Interviewer: The target is a bacterial YdhG-like domain-containing protein: MGTTSTDVEHYLDDLQHPLKDGVLRLRAAILACDPDLTEHVKWNAPSFCRDGQDRVTFRLHPRDELQLVFHRGAGVRADTAEFTFHDPTGLLTWLAPDRAVIDFPDLRAVDVRQAQVVALVRRWVST

The starting minibinder is: MKSLEEVIEEIERLVRRTLRLLSIMLYDEEEYEEAFEDIFESLSEMYRGKISRERLSRVIRRLIREFARRRRQ

A model of the two together, with the target as the first chain:
Amino acid sequence: MGTTSTDVEHYLDDLQHPLKDGVLRLRAAILACDPDLTEHVKWNAPSFCRDGQDRVTFRLHPRDELQLVFHRGAGVRADTAEFTFHDPTGLLTWLAPDRAVIDFPDLRAVDVRQAQVVALVRRWVST
Amino acid sequence: MKSLEEVIEEIERLVRRTLRLLSIMLYDEEEYEEAFEDIFESLSEMYRGKISRERLSRVIRRLIREFARRRRQ
């Protein structure tokens, strides 16, 4: 299980969001899938890090959406043009070769997609 | 050999592309400022010896403020 954070716990305690139960379920499942994940609050949302780099970040504001942003951090990278990732699930909506989003319009989408999302996260954070 | 001007233009293109990609997660000036350190450290490594850290910092901060200002409007 990944490392929990008091700052994320406080953020979630105060969070008012119509899909908060989905946020809590996704957080727990993601932390459970990889012991090397850490978490913190960044960009006004919980963000999961591997090797000190933000890799999967919630997007919850300003419009009460529930999204997971798959990315390779805020730093500039030299290998973006060569980067590829295979998504057999079709859940990722690609915004760039190294950046994608999964949208969860309701709690059913969280429940139905959770196992596939966790598998994608495990592979993604290892890239 | 690239001139300093050409290096700066290349850096500006990379920073603008990065900030456009981050903008799906970033809304206010504080959030854009949170990206500064990551952008600065990665470019410092990439352009070691080709631009001073002071000049690199000024370029990055200018672009961050430009993007943050657009979001407020």
């Amino acid at each position: 299980m990944g490392t929990t954070s008091t700052d994320v716990e406080h953020y979630l305690d105060d969070l008012q969001h119509p899909l908060k139960d989905g946020v809590l379920r996704l957080r727990a499942a993601i932390l459970a899938c990889d012991p090397d994940l850490t978490e913190h609050v960044k960009w006004n949302a919980p963000s999961f890090c591997r090797d000190g780099q933000d890799r999967v970040t919630f997007r919850l504001h300003p419009r009460d959406e529930l999204q997971l942003v798959f990315h390779r951090g805020a730093g500039v990278r030299a290998d973006t043009a060569e980067f590829t990732f295979h998504d057999p699930t079709g859940l990722l909506t690609w915004l760039a070769p190294d950046r994608a989003v999964i949208d969860f319009p309701d709690l059913r989408a969280v429940d139905v997609r959770q196992a596939q999302v966790v598998a994608l996260v495990r592979r993604w954070v290892s890239t | 050999m690239k001139s300093l001007e050409e290096v700066i233009e290349e850096i500006e293109r990379l920073v603008r592309r990065t900030l456009r990609l981050l903008s799906i997660m970033l809304y206010d000036e504080e959030e854009y400022e949170e990206a500064f350190e990551d952008i600065f450290e990665s470019l410092s490594e990439m352009y070691r010896g080709k631009i001073s850290r002071e000049r690199l910092s000024r370029v990055i901060r200018r672009l961050i403020r430009e993007f943050a200002r657009r979001r407020r409007q």

All structures here, and all judgments of whether a change strengthens, weakens or preserves binding, are computed rather than measured.

What happens with L21E+M46L in the binder?

Designer: L21, in helix 1, rests against target R99 and makes a backbone hydrogen bond to it. M46, in helix 2, touches target V76, R77 and A78. The variant is predicted to bind more tightly and becomes the parent sequence. E21 keeps the hydrogen bond and meets target A96, though it lies near the like charge of D98, while L46 has no steady contact. These contacts don't explain the gain, and neither substitution can take the credit alone.

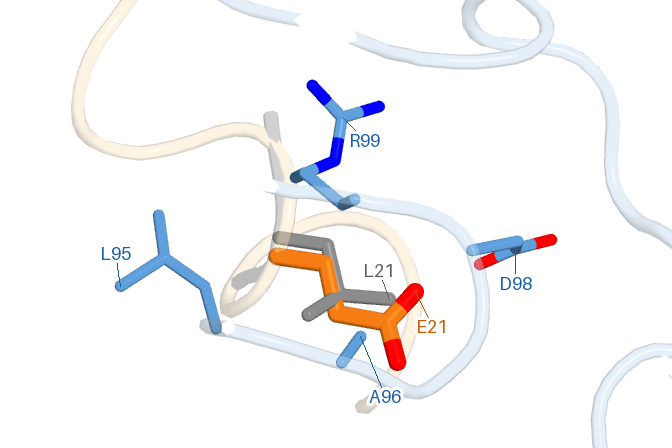
L21E near target L95, A96, D98 and R99, with the old side chain in gray, the new one in orange and target residues in blue. Throughout, dashed lines are the polar contacts of just the one model drawn; the text counts only contacts that most of the models share.

Interviewer: What about E31T?

Designer: E31, in helix 2, lies against target W43. Predicted affinity is higher, so T31 is carried forward. Threonine keeps that contact, while binder Y27 gains a hydrogen bond to target N44 and binder M25 loses touch with target V69. A short, uncharged side chain may be a better neighbor for the tryptophan ring.

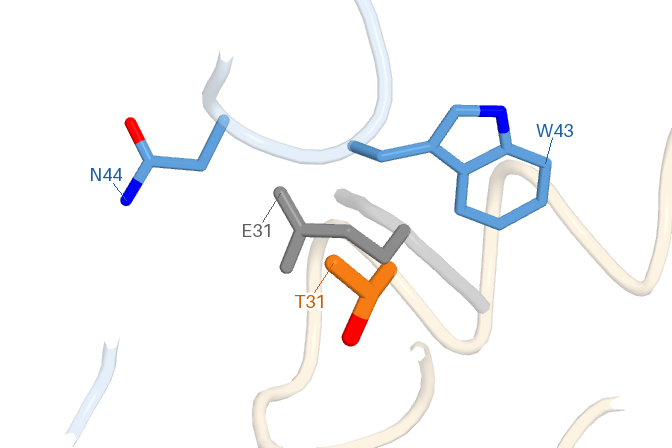
E31T beside target W43 and N44.

Interviewer: How does I24E+M25F fare?

Designer: Both sit in helix 1. I24 touches target R59 and L95, with a backbone hydrogen bond to R59, and M25 touches target W43 and T57. Predicted binding is far weaker, and the parent sequence stays. E24 loses L95, F25 adds target V69 and H71, and binder T18 and I39 come away from target V76. Losing a hydrophobic contact may hurt, as may fitting a rigid ring where flexible methionine sits.

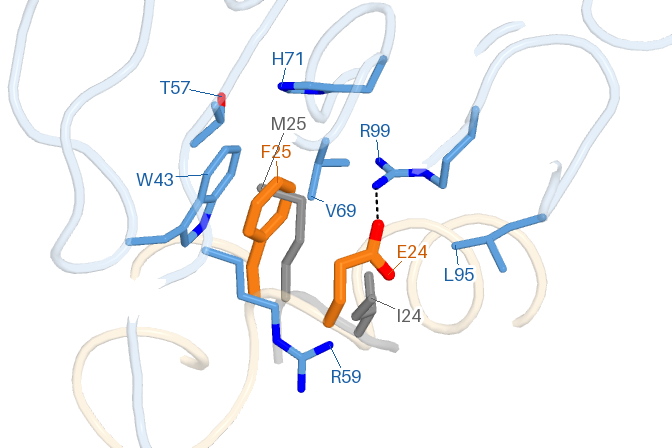
I24E+M25F with target W43, T57, R59, V69, H71, L95 and R99.

Interviewer: And L22W+I24E?

Designer: L22, in helix 1, contacts target A74 and R99, while I24 lies on target R59 and L95. The pair is predicted to be about neutral and is not kept. W22 additionally reaches target W43, H71 and G73, but E24 loses both L95 and the backbone hydrogen bond to R59. A gain at one position may be cancelling a loss at the other.

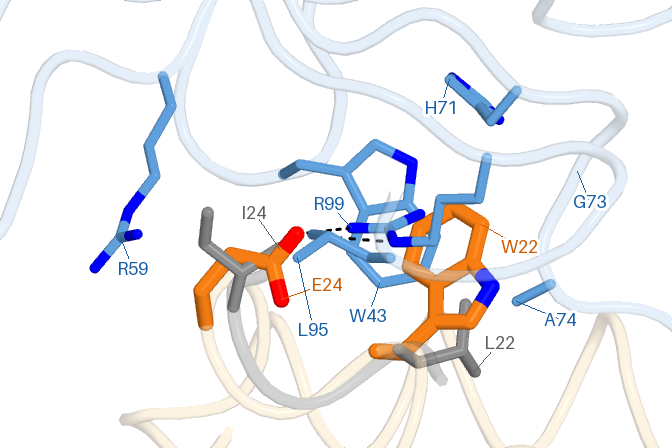
L22W+I24E among target W43, R59, H71, G73, A74, L95 and R99.

Interviewer: What does L22W+R71K do?

Designer: L22 again starts on target A74 and R99, and R71, in helix 3, has no lasting contact with the target. This variant is expected to be a stronger binder, and both substitutions enter the parent sequence. W22 keeps leucine's partners and adds target W43, V69 and H71, while K71 stays off the interface. The broad indole ring probably supplies the gain by covering more surface, although it is not tested alone.

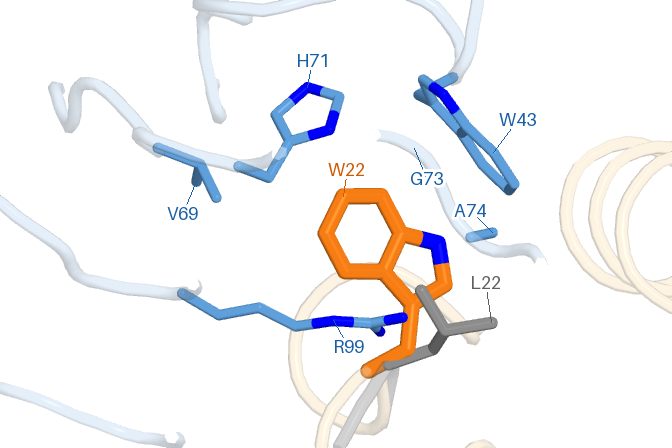
L22W with target W43, V69, H71, G73, A74 and R99.

Interviewer: With W22 in place, what comes of I24Q+M25W?

Designer: I24 contacts target R59 and L95, and M25 now sits against target W43 and R59. Predicted affinity is much lower, so neither is retained. Q24 loses L95. W25 adds target T57, V69 and H71, but binder W22 loses V69. The two tryptophans may compete for space, and polar glutamine may be a poor replacement for isoleucine. Touching more residues need not mean fitting better.

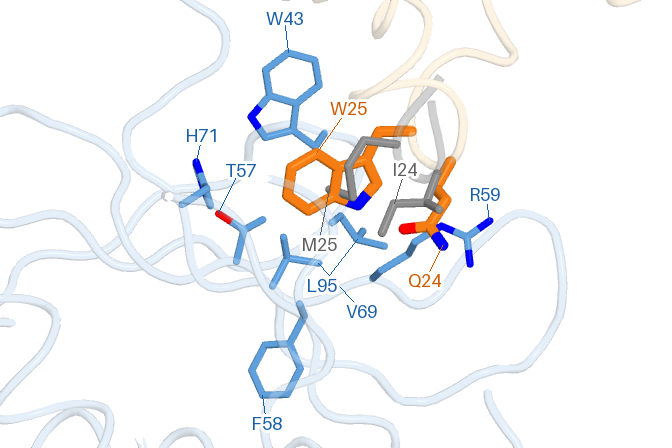
I24Q+M25W near target W43, T57, F58, R59, V69, H71 and L95.

Interviewer: What about I24L alone?

Designer: I24 has those same contacts with target R59 and L95, including the backbone hydrogen bond. The substitution is predicted to be deleterious, and isoleucine stays. Leucine preserves all of them, and binder E21 even gains a salt bridge to target R99, so the contacts don't account for the result. Isoleucine's branching close to the backbone may suit this surface better.

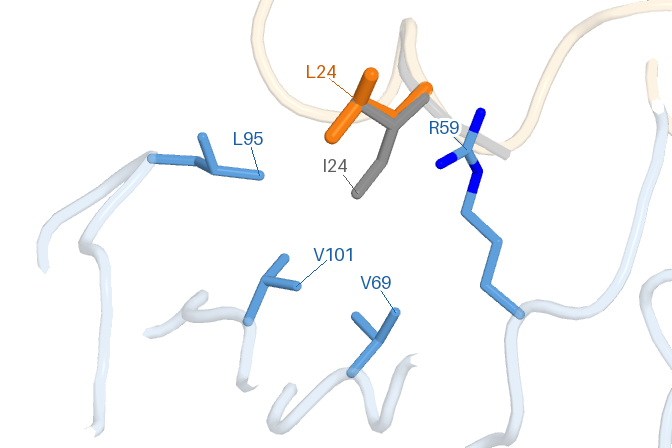
I24L beside target R59, V69, L95 and V101.

Interviewer: How does helix 2 respond to I39L+L43F?

Designer: Binder I39 only grazes target A74, G75 and V76, and binder L43 rests on V76. The variant is predicted to bind more weakly and is set aside. L39 brushes just A74 and G75. F43 still meets V76, but binder L14 no longer does. The larger ring may disturb how the two helices gather around that valine, though L39 could also contribute.

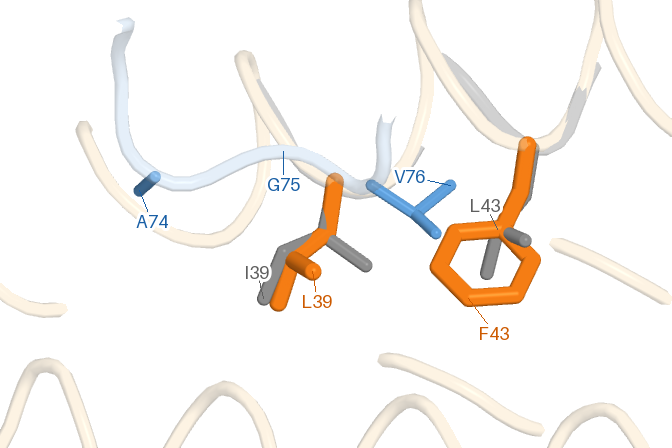
I39L+L43F with target A74, G75 and V76.

Interviewer: What happens with Y27I+D38N?

Designer: Y27, in the loop after helix 1, hydrogen bonds to target N44 and lies against H61 and P62. D38, in helix 2, forms a salt bridge with target K42 and touches A74. Predicted binding is much weaker, leaving the parent sequence unchanged. I27 touches N44 and H61 but loses the hydrogen bond and P62, and N38 keeps only A74. Either the missing tyrosine or the missing charge could be responsible, or both.

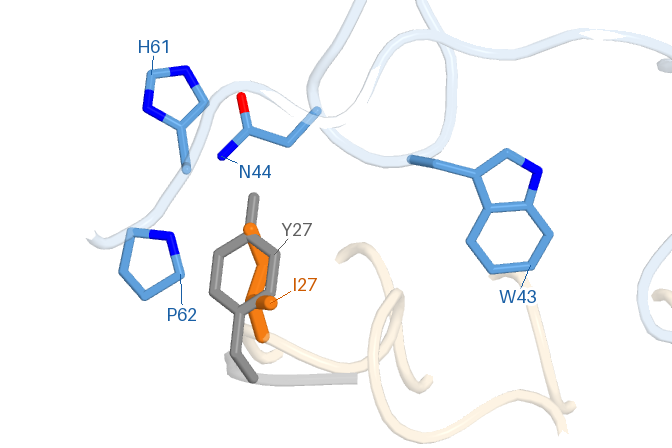
Y27I near target W43, N44, H61 and P62.

Interviewer: And E34N+I39E?

Designer: E34, in helix 2, lies along target K42 and W43 and hydrogen bonds to the W43 backbone. I39 skims the target loop from A74 to V76. This is expected to be a far weaker binder and is dropped. Neither new residue holds a steady contact. Losing the glutamate's hydrogen bond is a plausible cause, but a charge at the formerly hydrophobic position 39 may matter too.

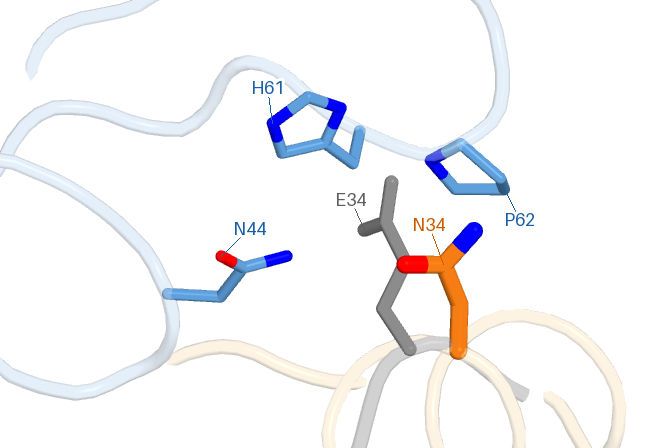
E34N with target N44, H61 and P62, the old binder laid onto the new pose.

Interviewer: What is the result of E34W+S42E?

Designer: E34 holds target K42 and W43. Binder S42, farther along helix 2, sits against target G75 and V76 and hydrogen bonds to the V76 backbone. The pair is predicted to be strongly deleterious and is not adopted. The binder takes a different pose, with W34 on target W43, N44 and H61, and E42 without a stable partner. Both hydrogen bonds to the target backbone disappear, which suggests they help position the helix.

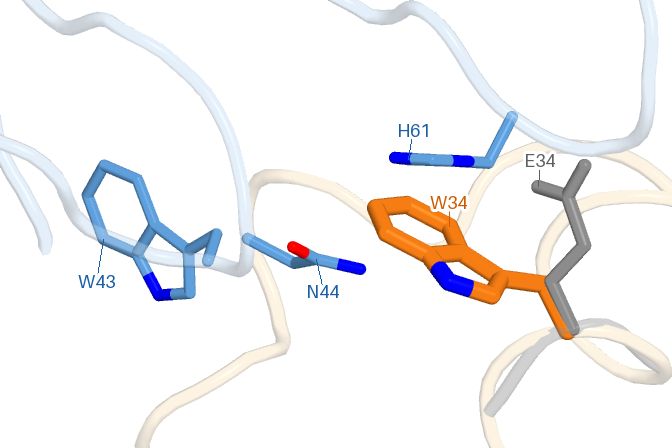
E34W with target W43, N44 and H61, the old binder superimposed on the new pose.

Interviewer: What does E34I do by itself?

Designer: E34 combines contact with target K42 and W43 with its hydrogen bond to the W43 backbone. Predicted affinity is far lower, so glutamate remains. Isoleucine touches both residues, but its side chain cannot hydrogen bond, and binder W22 also loses target V69. Hydrophobic contact alone appears insufficient here.

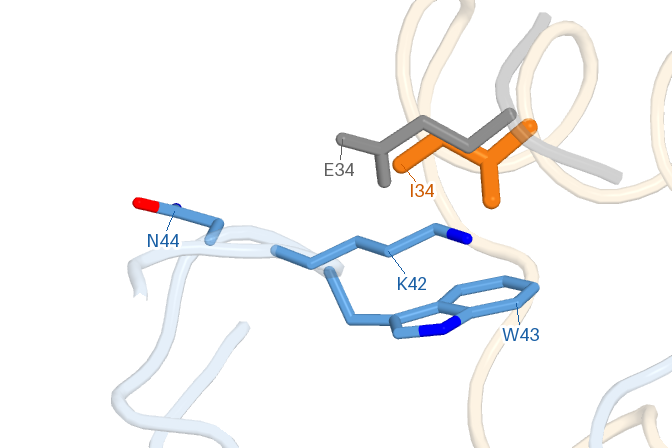
E34I beside target K42, W43 and N44.

Interviewer: How about W22L+Y27D?

Designer: W22 spans target W43, V69, H71, A74 and R99, while Y27 engages target N44, H61 and P62. The variant is predicted to bind more weakly, and the parent sequence stands. L22 retains only A74, D27 scarcely reaches N44, and binder D38 now lies near the like charge of target D54. The smaller side chains probably leave uncovered the surfaces that the two rings occupy.

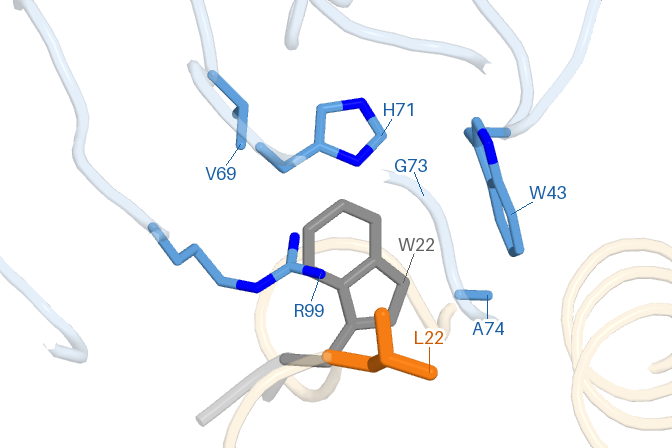
W22L among target W43, V69, H71, G73, A74 and R99.

Interviewer: What if E21L restores the starting leucine?

Designer: E21 rests against target A96 in the parent sequence. Predicted binding is weaker, so E21 stays. Leucine also touches A96, and the binder loop even gains contacts with target N44, leaving no clear structural explanation. Glutamate may suit the surroundings of the positively charged target R99, although the parent sequence shows no salt bridge there.

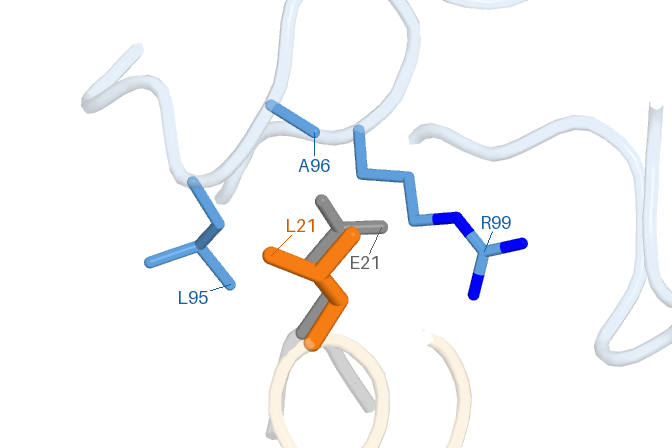
E21L near target L95, A96 and R99.

Interviewer: What about E34D?

Designer: E34, as before, lies on target K42 and W43 and bonds to the W43 backbone. The variant is expected to be a weaker binder and is not kept. Aspartate preserves these interactions, but binder W22 trades target V69 for G73, and binder E21 trades target A96 for a backbone hydrogen bond to R99. The shorter side chain may force the binder to shift. Keeping the bond to W43 could explain why the penalty is smaller than with isoleucine.

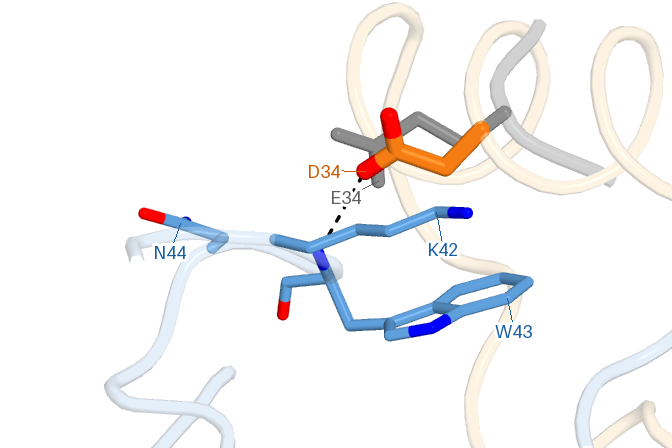
E34D with target K42, W43 and N44.

Interviewer: How does L43W in the binder fare?

Designer: Binder L43 sits against target V76. The variant is predicted to bind far more weakly, so leucine is retained. The new tryptophan still touches V76, but binder L14 and S42 no longer pack against it, and binder W22 loses target V69. As in the phenylalanine variant, extra bulk seems to crowd neighbors away from the valine.

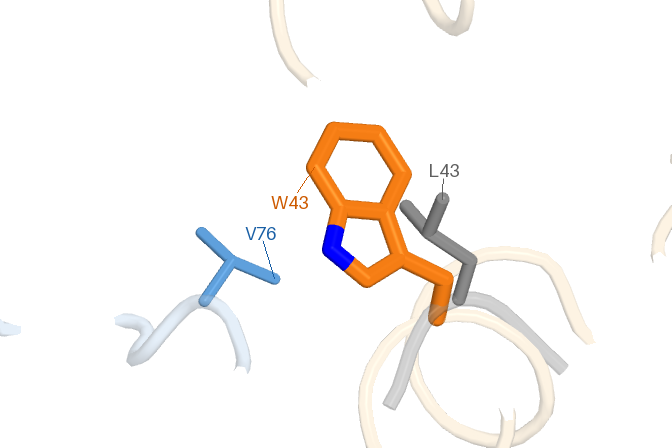
Binder L43W beside target V76.

Interviewer: And W22L+M25F?

Designer: W22 covers target W43, V69, H71, A74 and R99, and M25 touches target W43 and R59. Predicted affinity is much lower, and the variant is set aside. L22 keeps only W43 and A74. F25 meets target W43, T57, V69 and H71, while binder I24 loses target L95 and binder L46 loses a contact it has with target V76 in the parent sequence. A ring at position 25 apparently cannot replace one at 22, despite reaching some of the same residues.

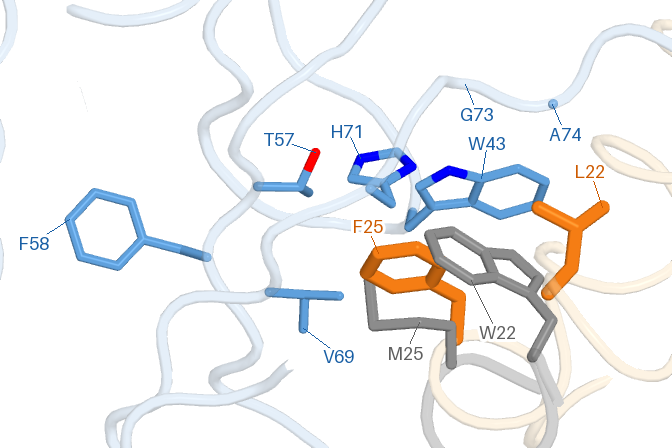
W22L+M25F with target W43, T57, F58, V69, H71, G73 and A74.

Interviewer: Which design comes out best overall?

Designer: It carries L21E+L22W+E31T+M46L+R71K and is predicted to bind far more tightly than the starting design, with a confidently modelled interface.

Its sequence is: MKSLEEVIEEIERLVRRTLREWSIMLYDEETYEEAFEDIFESLSELYRGKISRERLSRVIRRLIREFARRKRQ

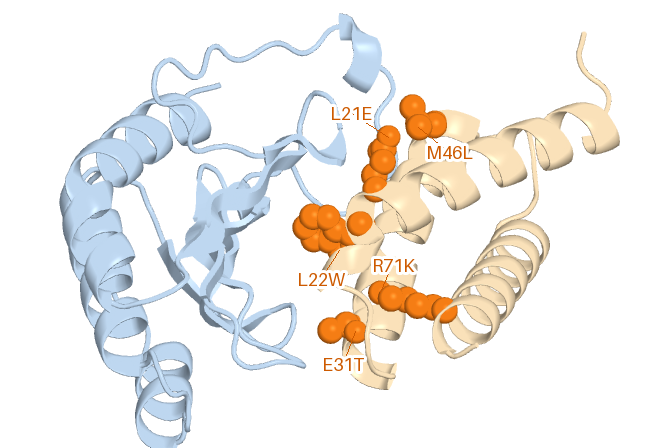
The whole final complex, with the target in pale blue, the binder in pale orange and side chains that differ from the start as orange spheres.

Interviewer: What does this target want from a binder?

Designer: On binder helix 1, the predictions favor tryptophan at 22, spread across target W43, V69, H71, A74 and R99. Around it they favor glutamate at 21, isoleucine at 24 against target R59 and L95, and flexible methionine at 25. In the binder loop, tyrosine at 27 offers a hydrogen bond to target N44 and a ring for H61 and P62.

On helix 2, they favor a small threonine at 31 beside target W43 and a full-length glutamate at 34 to reach that residue's backbone. Binder D38 pairs with target K42, and binder S42 bonds to the backbone of target V76, which is surrounded by binder leucines 14, 43 and 46. The evidence for positions 25, 27, 38 and 42 is less direct, since each changes only alongside another substitution.

The predictions argue against aromatic bulk at binder positions 25 and 43, polar residues at 24, and substitutions that remove the hydrogen bonds or salt bridge along helix 2. Even I24L and E34D lower predicted affinity, so the favored side chains match this surface in shape and length as well as chemistry.